# A nanobody on the helical face of a RelE/StbE toxin

The surface this nanobody covers is a helical patch where charged and hydrophobic side chains lie close together. It belongs to a type II toxin-antitoxin mRNA interferase toxin of the RelE/StbE family, from the Microgenomates group. All the complexes described here are computer models, and the binding outcomes are predicted from them rather than measured.

Target sequence: MIRIKRAGEFDQLLDVIAKNDLEMFDLVNAKIKLFKKNPNDTRLDNHPLKRRMRGKWAFSITEDIRIVYIWQGEKRVRFLNIGPHSKVYSRAD

Starting nanobody: EVQLVESGGGLVQAGESLRLSCAASGSLSSADSVGWYRQPPGKQREGVAAIYPEDLIIYAESVKGRFAISKANAKNTVYLQMNSLRPEDTAVYYCKVIKDVKSYWGQGTQVTVSS

A model of the two together, with the target as the first chain:
């Protein structure tokens, strides 16, 4: 199973989701569980990012909401950011 | 597939308690989440409480300290203990389970709190 570490910014954003949108929080947790079992599951649309975000990866919570992360080893990741794809990809600048 | 049936709703006076039950047709031990939602009259459905893996429990701010969610895996049942009920808690209450990233919903049980 993939081991996950979480950046402080990711935790803060996740806390906001938990407080304001329990239905989204349910889906975030379900997708993270799926990622830990099989990051290549096609329902995640997991993929490496390009250009100025090269070296980072993302997978989908919804059509719009993404988690951005990096690999820190063969079975270790660090979650960096969560939010609408237009915002999380812009923030990596 | 998971079928969910809520029970325990009814009419109560403000300050009283109710216990809701949600019987699942399958095991809840592998669920991604189990929880309760409610739809007040004329409003959108809102989250009330949920249980996630590793016993993480989240409550809506409006029910913290008054409601308690629990589950009994041996009975495939989720409970919502609702204490100190208020008129604004009046709603149809729905059980929700996520399993393998799919959402399953019950048909709901009516809770009405009179002043």
């Amino acid at each position: 199973m993939i081991r996950i570490k979480r950046a402080g910014e990711f935790d803060q954003l996740l806390d906001v989701i938990a407080k304001n949108d329990l239905e989204m929080f349910d889906l975030v947790n379900a997708k993270i569980k799926l990622f830990k079992k099989n990051p290549n599951d096609t329902r995640l649309d997991n993929h490496p990012l390009k250009r100025r975000m090269r070296g980072k990866w993302a997978f989908s919570i919804t059509e719009d909401i993404r988690i951005v992360y990096i690999w820190q080893g063969e079975k270790r990741v660090r979650f960096l950011n969560i939010g609408p794809h237009s915002k999380v990809y812009s923030r990596a600048d | 597939e998971v079928q969910l049936v809520e029970s325990g709703g009814g009419l109560v006076q403000a300050g009283e308690s109710l216990r809701l039950s949600c019987a699942a047709s399958g095991s809840l031990s592998s669920a991604d989440s189990v929880g309760w939602y409610r739809q007040p009259p004329g409003k959108q459905r809102e989250g009330v409480a949920a249980i996630y893996p590793e016993d993480l429990i989240i409550y809506a701010e409006s029910v913290k300290g008054r409601f308690a969610i629990s589950k009994a895996n041996a009975k495939n049942t989720v409970y919502l203990q609702m204490n100190s009920l208020r008129p604004e808690d009046t709603a149809v209450y729905y059980c929700k389970v996520i399993k393998d990233v799919k959402s399953y919903w019950g048909q709901g049980t009516q809770v009405t709190v009179s002043s």

Residues are numbered sequentially along each chain, not by an antibody scheme.

At the start, the binder's CDR1 loop meets target A30 and K33, while CDR2 lies against L22, F25, D26 and N29. CDR3 runs from target D26 across A30, K31 and L34 to R43, and the binder's framework residue Y37 contacts target E23 and D26. Every mutation is in the binder, and each trial is built on and compared with the best design so far.

## Around target D26 and K33

Trial 1 combines S33Y in CDR1 with I58L in CDR2, and predicted binding is greatly reduced. Binder S33 only grazes target D26, whereas I58 rests against target L22 and F25. The variant has no reliable modelled placement, so its new contacts are unknown. Tyrosine adds bulk and leucine moves a branch point, but their effects cannot be separated.

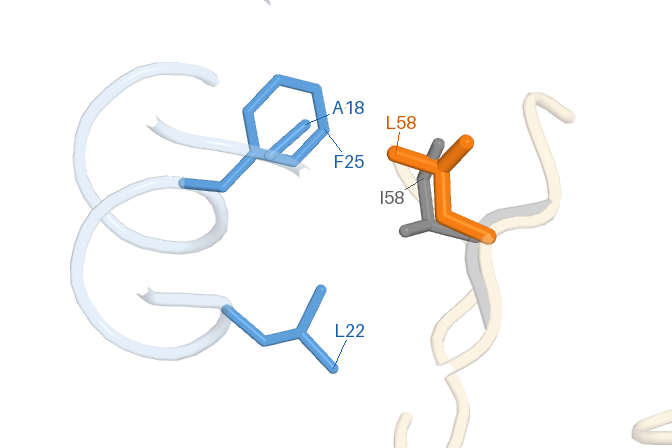
I58L near target A18, L22 and F25, with the variant overlaid on the earlier pose; in the close-ups, old side chains are gray, new ones orange and target residues blue. Here and below, any dashes link polar atoms that lie close in one sampled model; the text counts only contacts that most of the models share.

Trial 2 makes S30T and D32F in CDR1. The predicted effect is strongly negative. Originally, the backbone of binder S30 hydrogen-bonds to target K33, and binder D32 forms a salt bridge with that lysine while lying against target A30. The variant's position is uncertain, but phenylalanine cannot supply the negative charge, which may contribute.

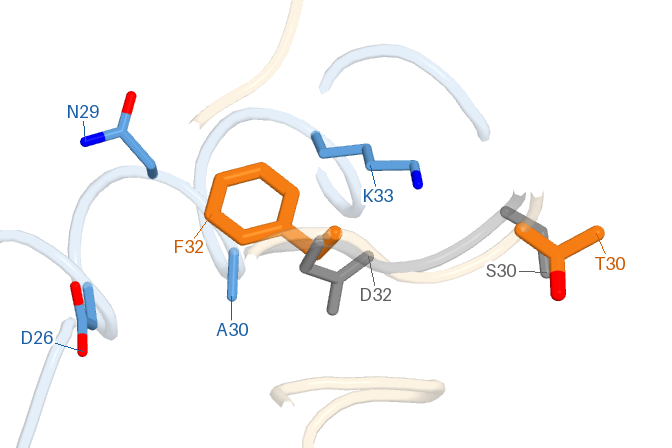
D32F and S30T overlaid on the earlier pose, with target D26, N29, A30 and K33.

In trial 3, K96R in CDR3 sharply reduces predicted binding. Binder K96 forms a salt bridge with target D26, and with arginine the complex can no longer be modelled with confidence. Since the charge is conserved, the longer, broader side chain may fit poorly where binder Y37 and Y52 also converge on D26.

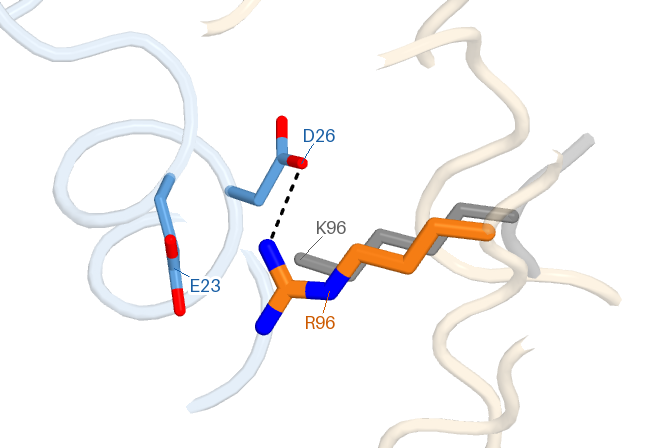
K96R with target E23 and D26.

Trial 4 tests D32Y alone, and the modelled interface deteriorates badly. No dependable binding arrangement emerges. Changing this position is therefore enough to do harm, plausibly because a large neutral ring replaces the charged partner of target K33.

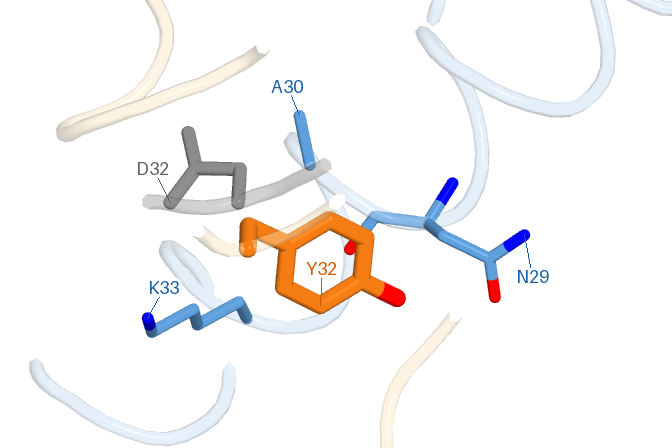
D32Y beside target N29, A30 and K33.

Trial 5, S33I, also has a large negative predicted effect. Where serine brushes target D26, isoleucine brushes D26, N29 and A30 without packing firmly. Binder D32 loses both its salt bridge to target K33 and its packing on A30, and the backbone hydrogen bond to K33 passes from binder S30 to A31. The extra bulk appears to disturb the surrounding loop.

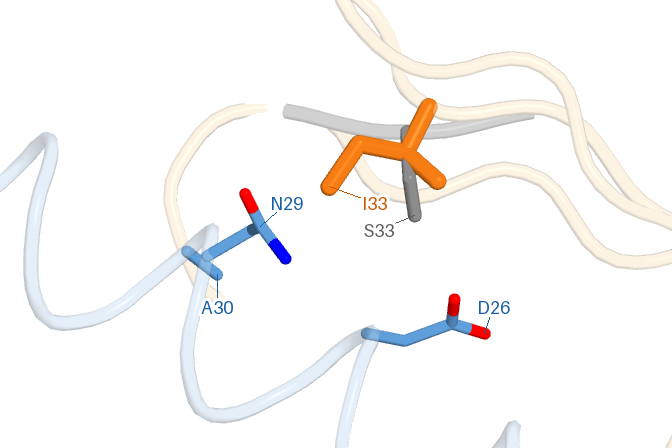
S33I with target D26, N29 and A30.

## The CDR2 ring and the CDR1 backbone

With Y52G in trial 6, predicted binding falls steeply. Binder Y52 covers target F25, D26 and N29 and hydrogen-bonds to D26; glycine only skims F25 and N29. The binder shifts, and its V101 loses packing against target A30 and R43. New hydrogen bonds from binder A31, S33 and Y37 do not compensate, suggesting that the ring helps seat the whole nanobody. The starting sequence remains the best design so far.

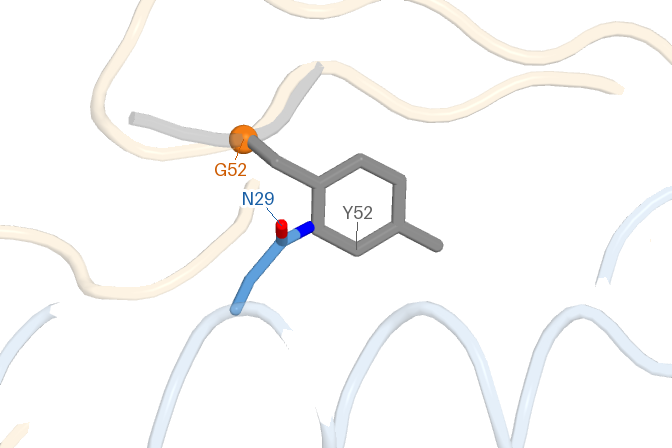
Y52G and target N29, with the old binder overlaid on the new pose.

Trial 7 pairs S30N with A31I, and predicted binding is improved. The backbone hydrogen bond to target K33 moves from binder position 30 to position 31, leaving N30 in only faint contact with the lysine. A similar move occurs in trial 5, so it does not by itself explain the gain, and neither mutation can be credited alone. Both are carried forward.

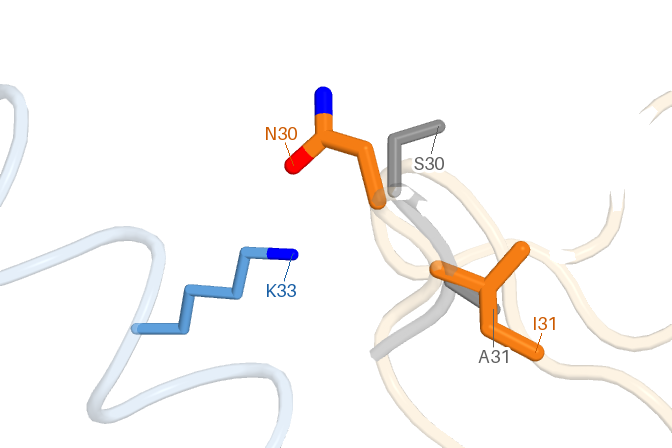
S30N and A31I beside target K33.

## The hydrophobic flanks and their polar neighbours

Trial 8 introduces S33R and V101W, and the modelled interface deteriorates severely. Binder V101, in CDR3, normally nestles against target A30, K31, L34 and R43, while S33 sits at the edge of target D26. The variant cannot be placed reliably. Both replacements are much larger, so crowding at either site is possible.

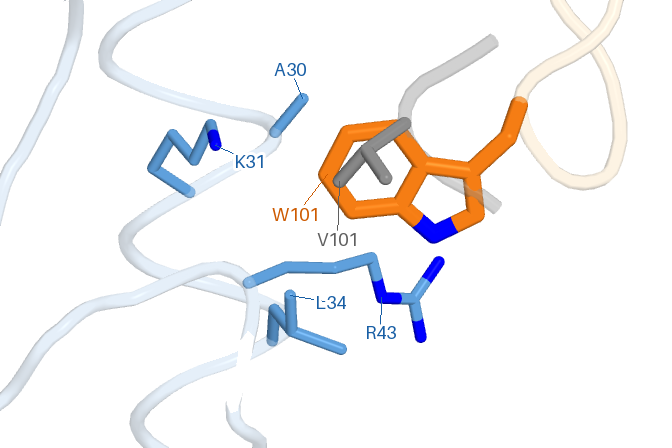
V101W among target A30, K31, L34 and R43.

For trial 9, D32S with I58Q, the predicted effect is negative. Binder S32 still lies against target A30 but makes no salt bridge to K33, and binder Q58 retains the packing on target L22 and F25. Farther away, binder D100 loses its salt bridge to target R43. The lost charge pairs could be responsible, as could a polar amide on a hydrophobic surface.

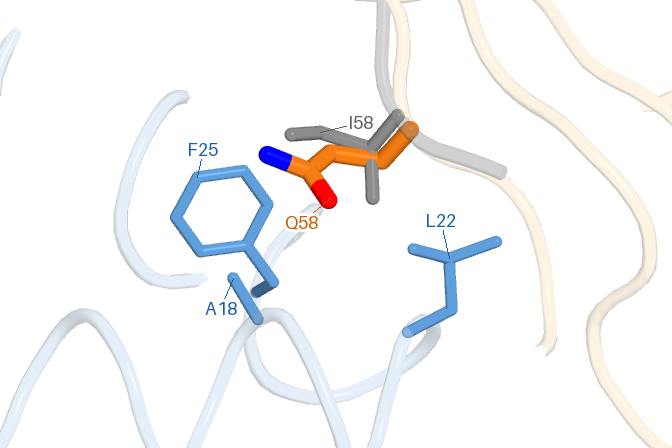
I58Q near target A18, L22 and F25.

Trial 10 combines D32Q and Y52F, with greatly reduced predicted binding. The model settles on no trustworthy complex. Glutamine lacks the charge that pairs with target K33, and phenylalanine lacks the hydroxyl that bonds to target D26; this trial alone cannot tell which matters. The trial 7 variant remains the best design so far.

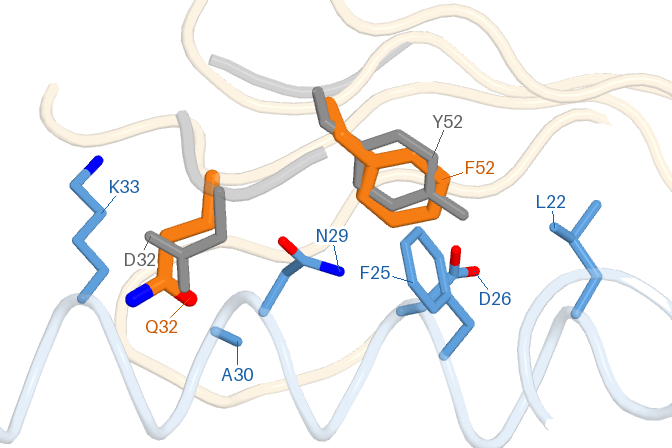
Y52F and D32Q overlaid on the earlier pose, with target L22, F25, D26, N29, A30 and K33.

## Packing beside target D26

In trial 11, I98M in CDR3 improves the modelled interface. Isoleucine packs only against target D26, whereas methionine extends to L27 and A30 as well. Its longer, flexible, unbranched chain probably follows the helix surface better. Binder A50 also gains packing on target L22, although V101 loses its packing on target R43. M98 joins N30 and I31 in the best design so far.

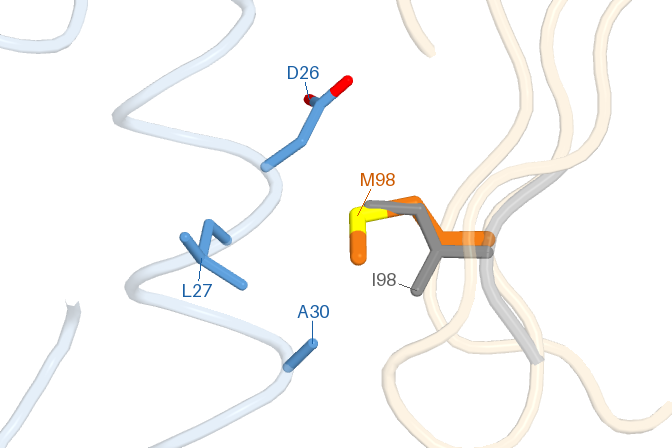
I98M with target D26, L27 and A30.

Trial 12 tests Y52F alone, and predicted binding is essentially unchanged. The ring still covers target F25, D26 and N29 and now reaches L22. Target D26 loses hydrogen bonds from binder positions 52 and 37 but gains one from binder S33. Among other adjustments, binder I58 replaces L56 against target F25.

Set beside Y52G, this suggests that the ring matters more than its hydroxyl. It also points toward D32Q as the problem in trial 10, although the background differs. Y52 is retained.

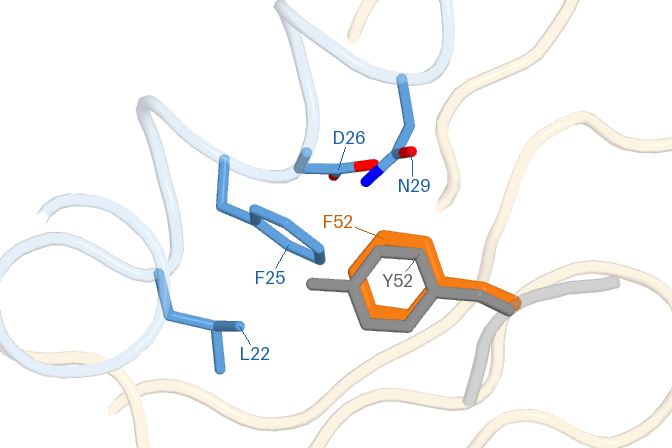
Y52F with target L22, F25, D26 and N29.

## The stretch from target A30 to R43

Trial 13 makes I31L and D32L, and the predicted effect is strongly negative. Binder I31, which only lightly touches target K33 in the current model, gives way to a leucine with no persistent contact. Binder L32 packs on target A30 and K33 but cannot form the salt bridge, and binder D100 loses its backbone hydrogen bond to target R43. Hydrophobic contact seems a poor substitute for the charge, though I31L may share the blame.

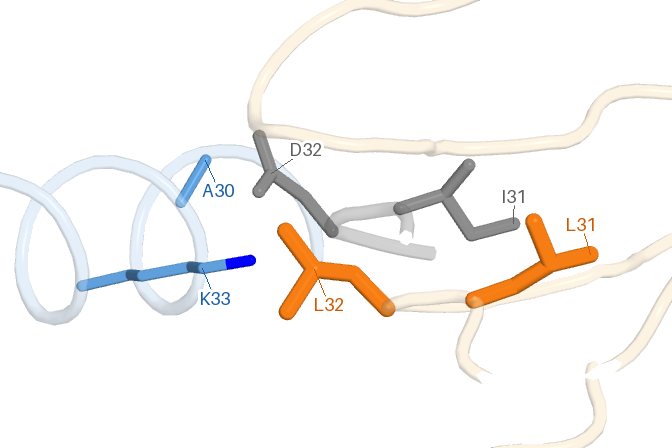
D32L and I31L near target A30 and K33.

M98V and V101Y, together in trial 14, lower predicted binding substantially. The shorter binder V98 reaches only target D26, giving up L27 and A30. Binder Y101 keeps target A30 and L34 but exchanges K31 for R43. The backbone bond from binder D100 to target R43 disappears, as does binder A50's packing on target L22. Either mutation could contribute.

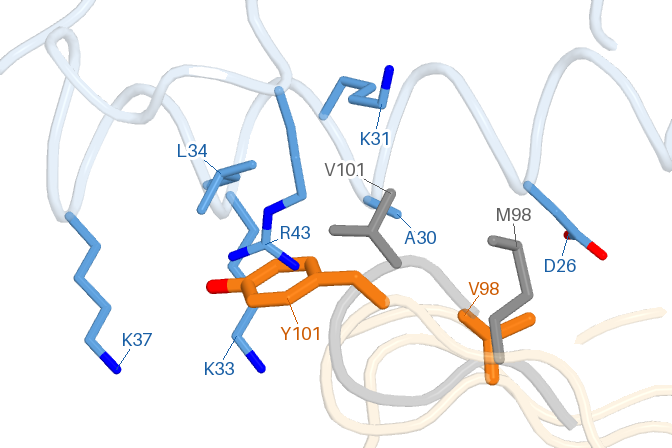
V101Y and M98V with target D26, A30, K31, K33, L34, K37 and R43.

In trial 15, V101M alone makes the modelled interface deteriorate sharply. Methionine keeps valine's contacts with target A30 and K31 but misses L34. Binder M98 loses target L27, and binder D100 again loses its backbone bond to R43. Together with the tryptophan and tyrosine variants, this suggests that larger side chains here unsettle CDR3. The trial 11 variant is still the best design so far.

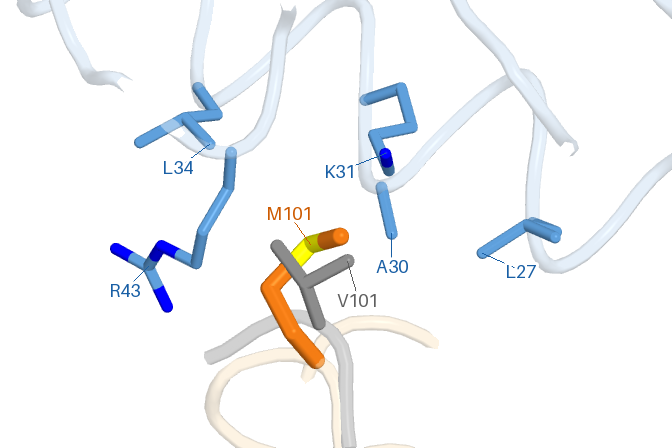
V101M among target L27, A30, K31, L34 and R43.

Trial 16 makes P53D in CDR2, and predicted binding is improved. Proline has no lasting contact with the target, but aspartate packs against target K33 and forms a salt bridge with it. Binder D32 keeps its own bridge and gains a backbone hydrogen bond to target N29. Binder I58 packs on target F25 again, while A50 loses L22. The added acidic partner for the lysine is the likely benefit, and D53 is kept.

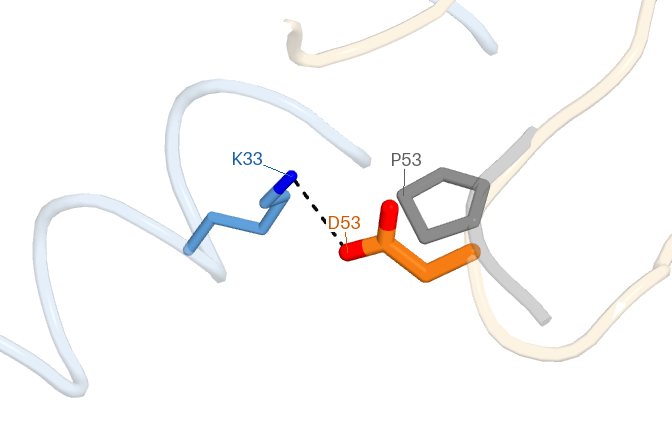
P53D beside target K33.

## What this target wants from a binder

The best design overall carries S30N, A31I, P53D and I98M. Its predicted binding is greatly improved over the start, and its interface is modelled with confidence.

Final nanobody: EVQLVESGGGLVQAGESLRLSCAASGSLSNIDSVGWYRQPPGKQREGVAAIYDEDLIIYAESVKGRFAISKANAKNTVYLQMNSLRPEDTAVYYCKVMKDVKSYWGQGTQVTVSS

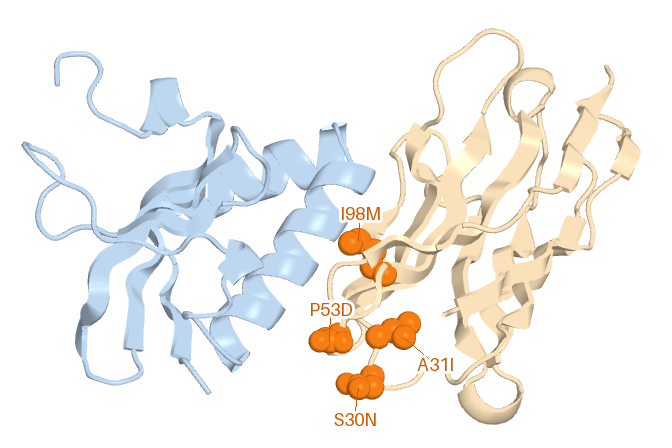
The whole final complex, with the target pale blue, the binder pale orange and side chains that differ from the start as orange spheres.

The predictions favor complementary charges across the patch. Target K33 takes binder D32 and D53, along with the backbone of I31, which is favored in combination with N30. Target D26 pairs with binder K96 and accepts hydrogen bonds from Y37 and Y52. At the edges, binder D100 pairs with target R43 and binder R45 with target E23, although neither binder position is varied here.

Between these charges, the predictions favor closely fitted packing: an aromatic ring at binder position 52 over target F25, D26 and N29, a flexible methionine at 98 reaching L27 and A30, and a compact valine at 101 against A30, K31 and L34. Binder I58 covers target L22 and F25, but its replacements are tested only alongside other mutations.

The modelled results argue against removing the charge at binder position 32, enlarging S33 or V101, stripping the ring from position 52, or replacing K96 with arginine.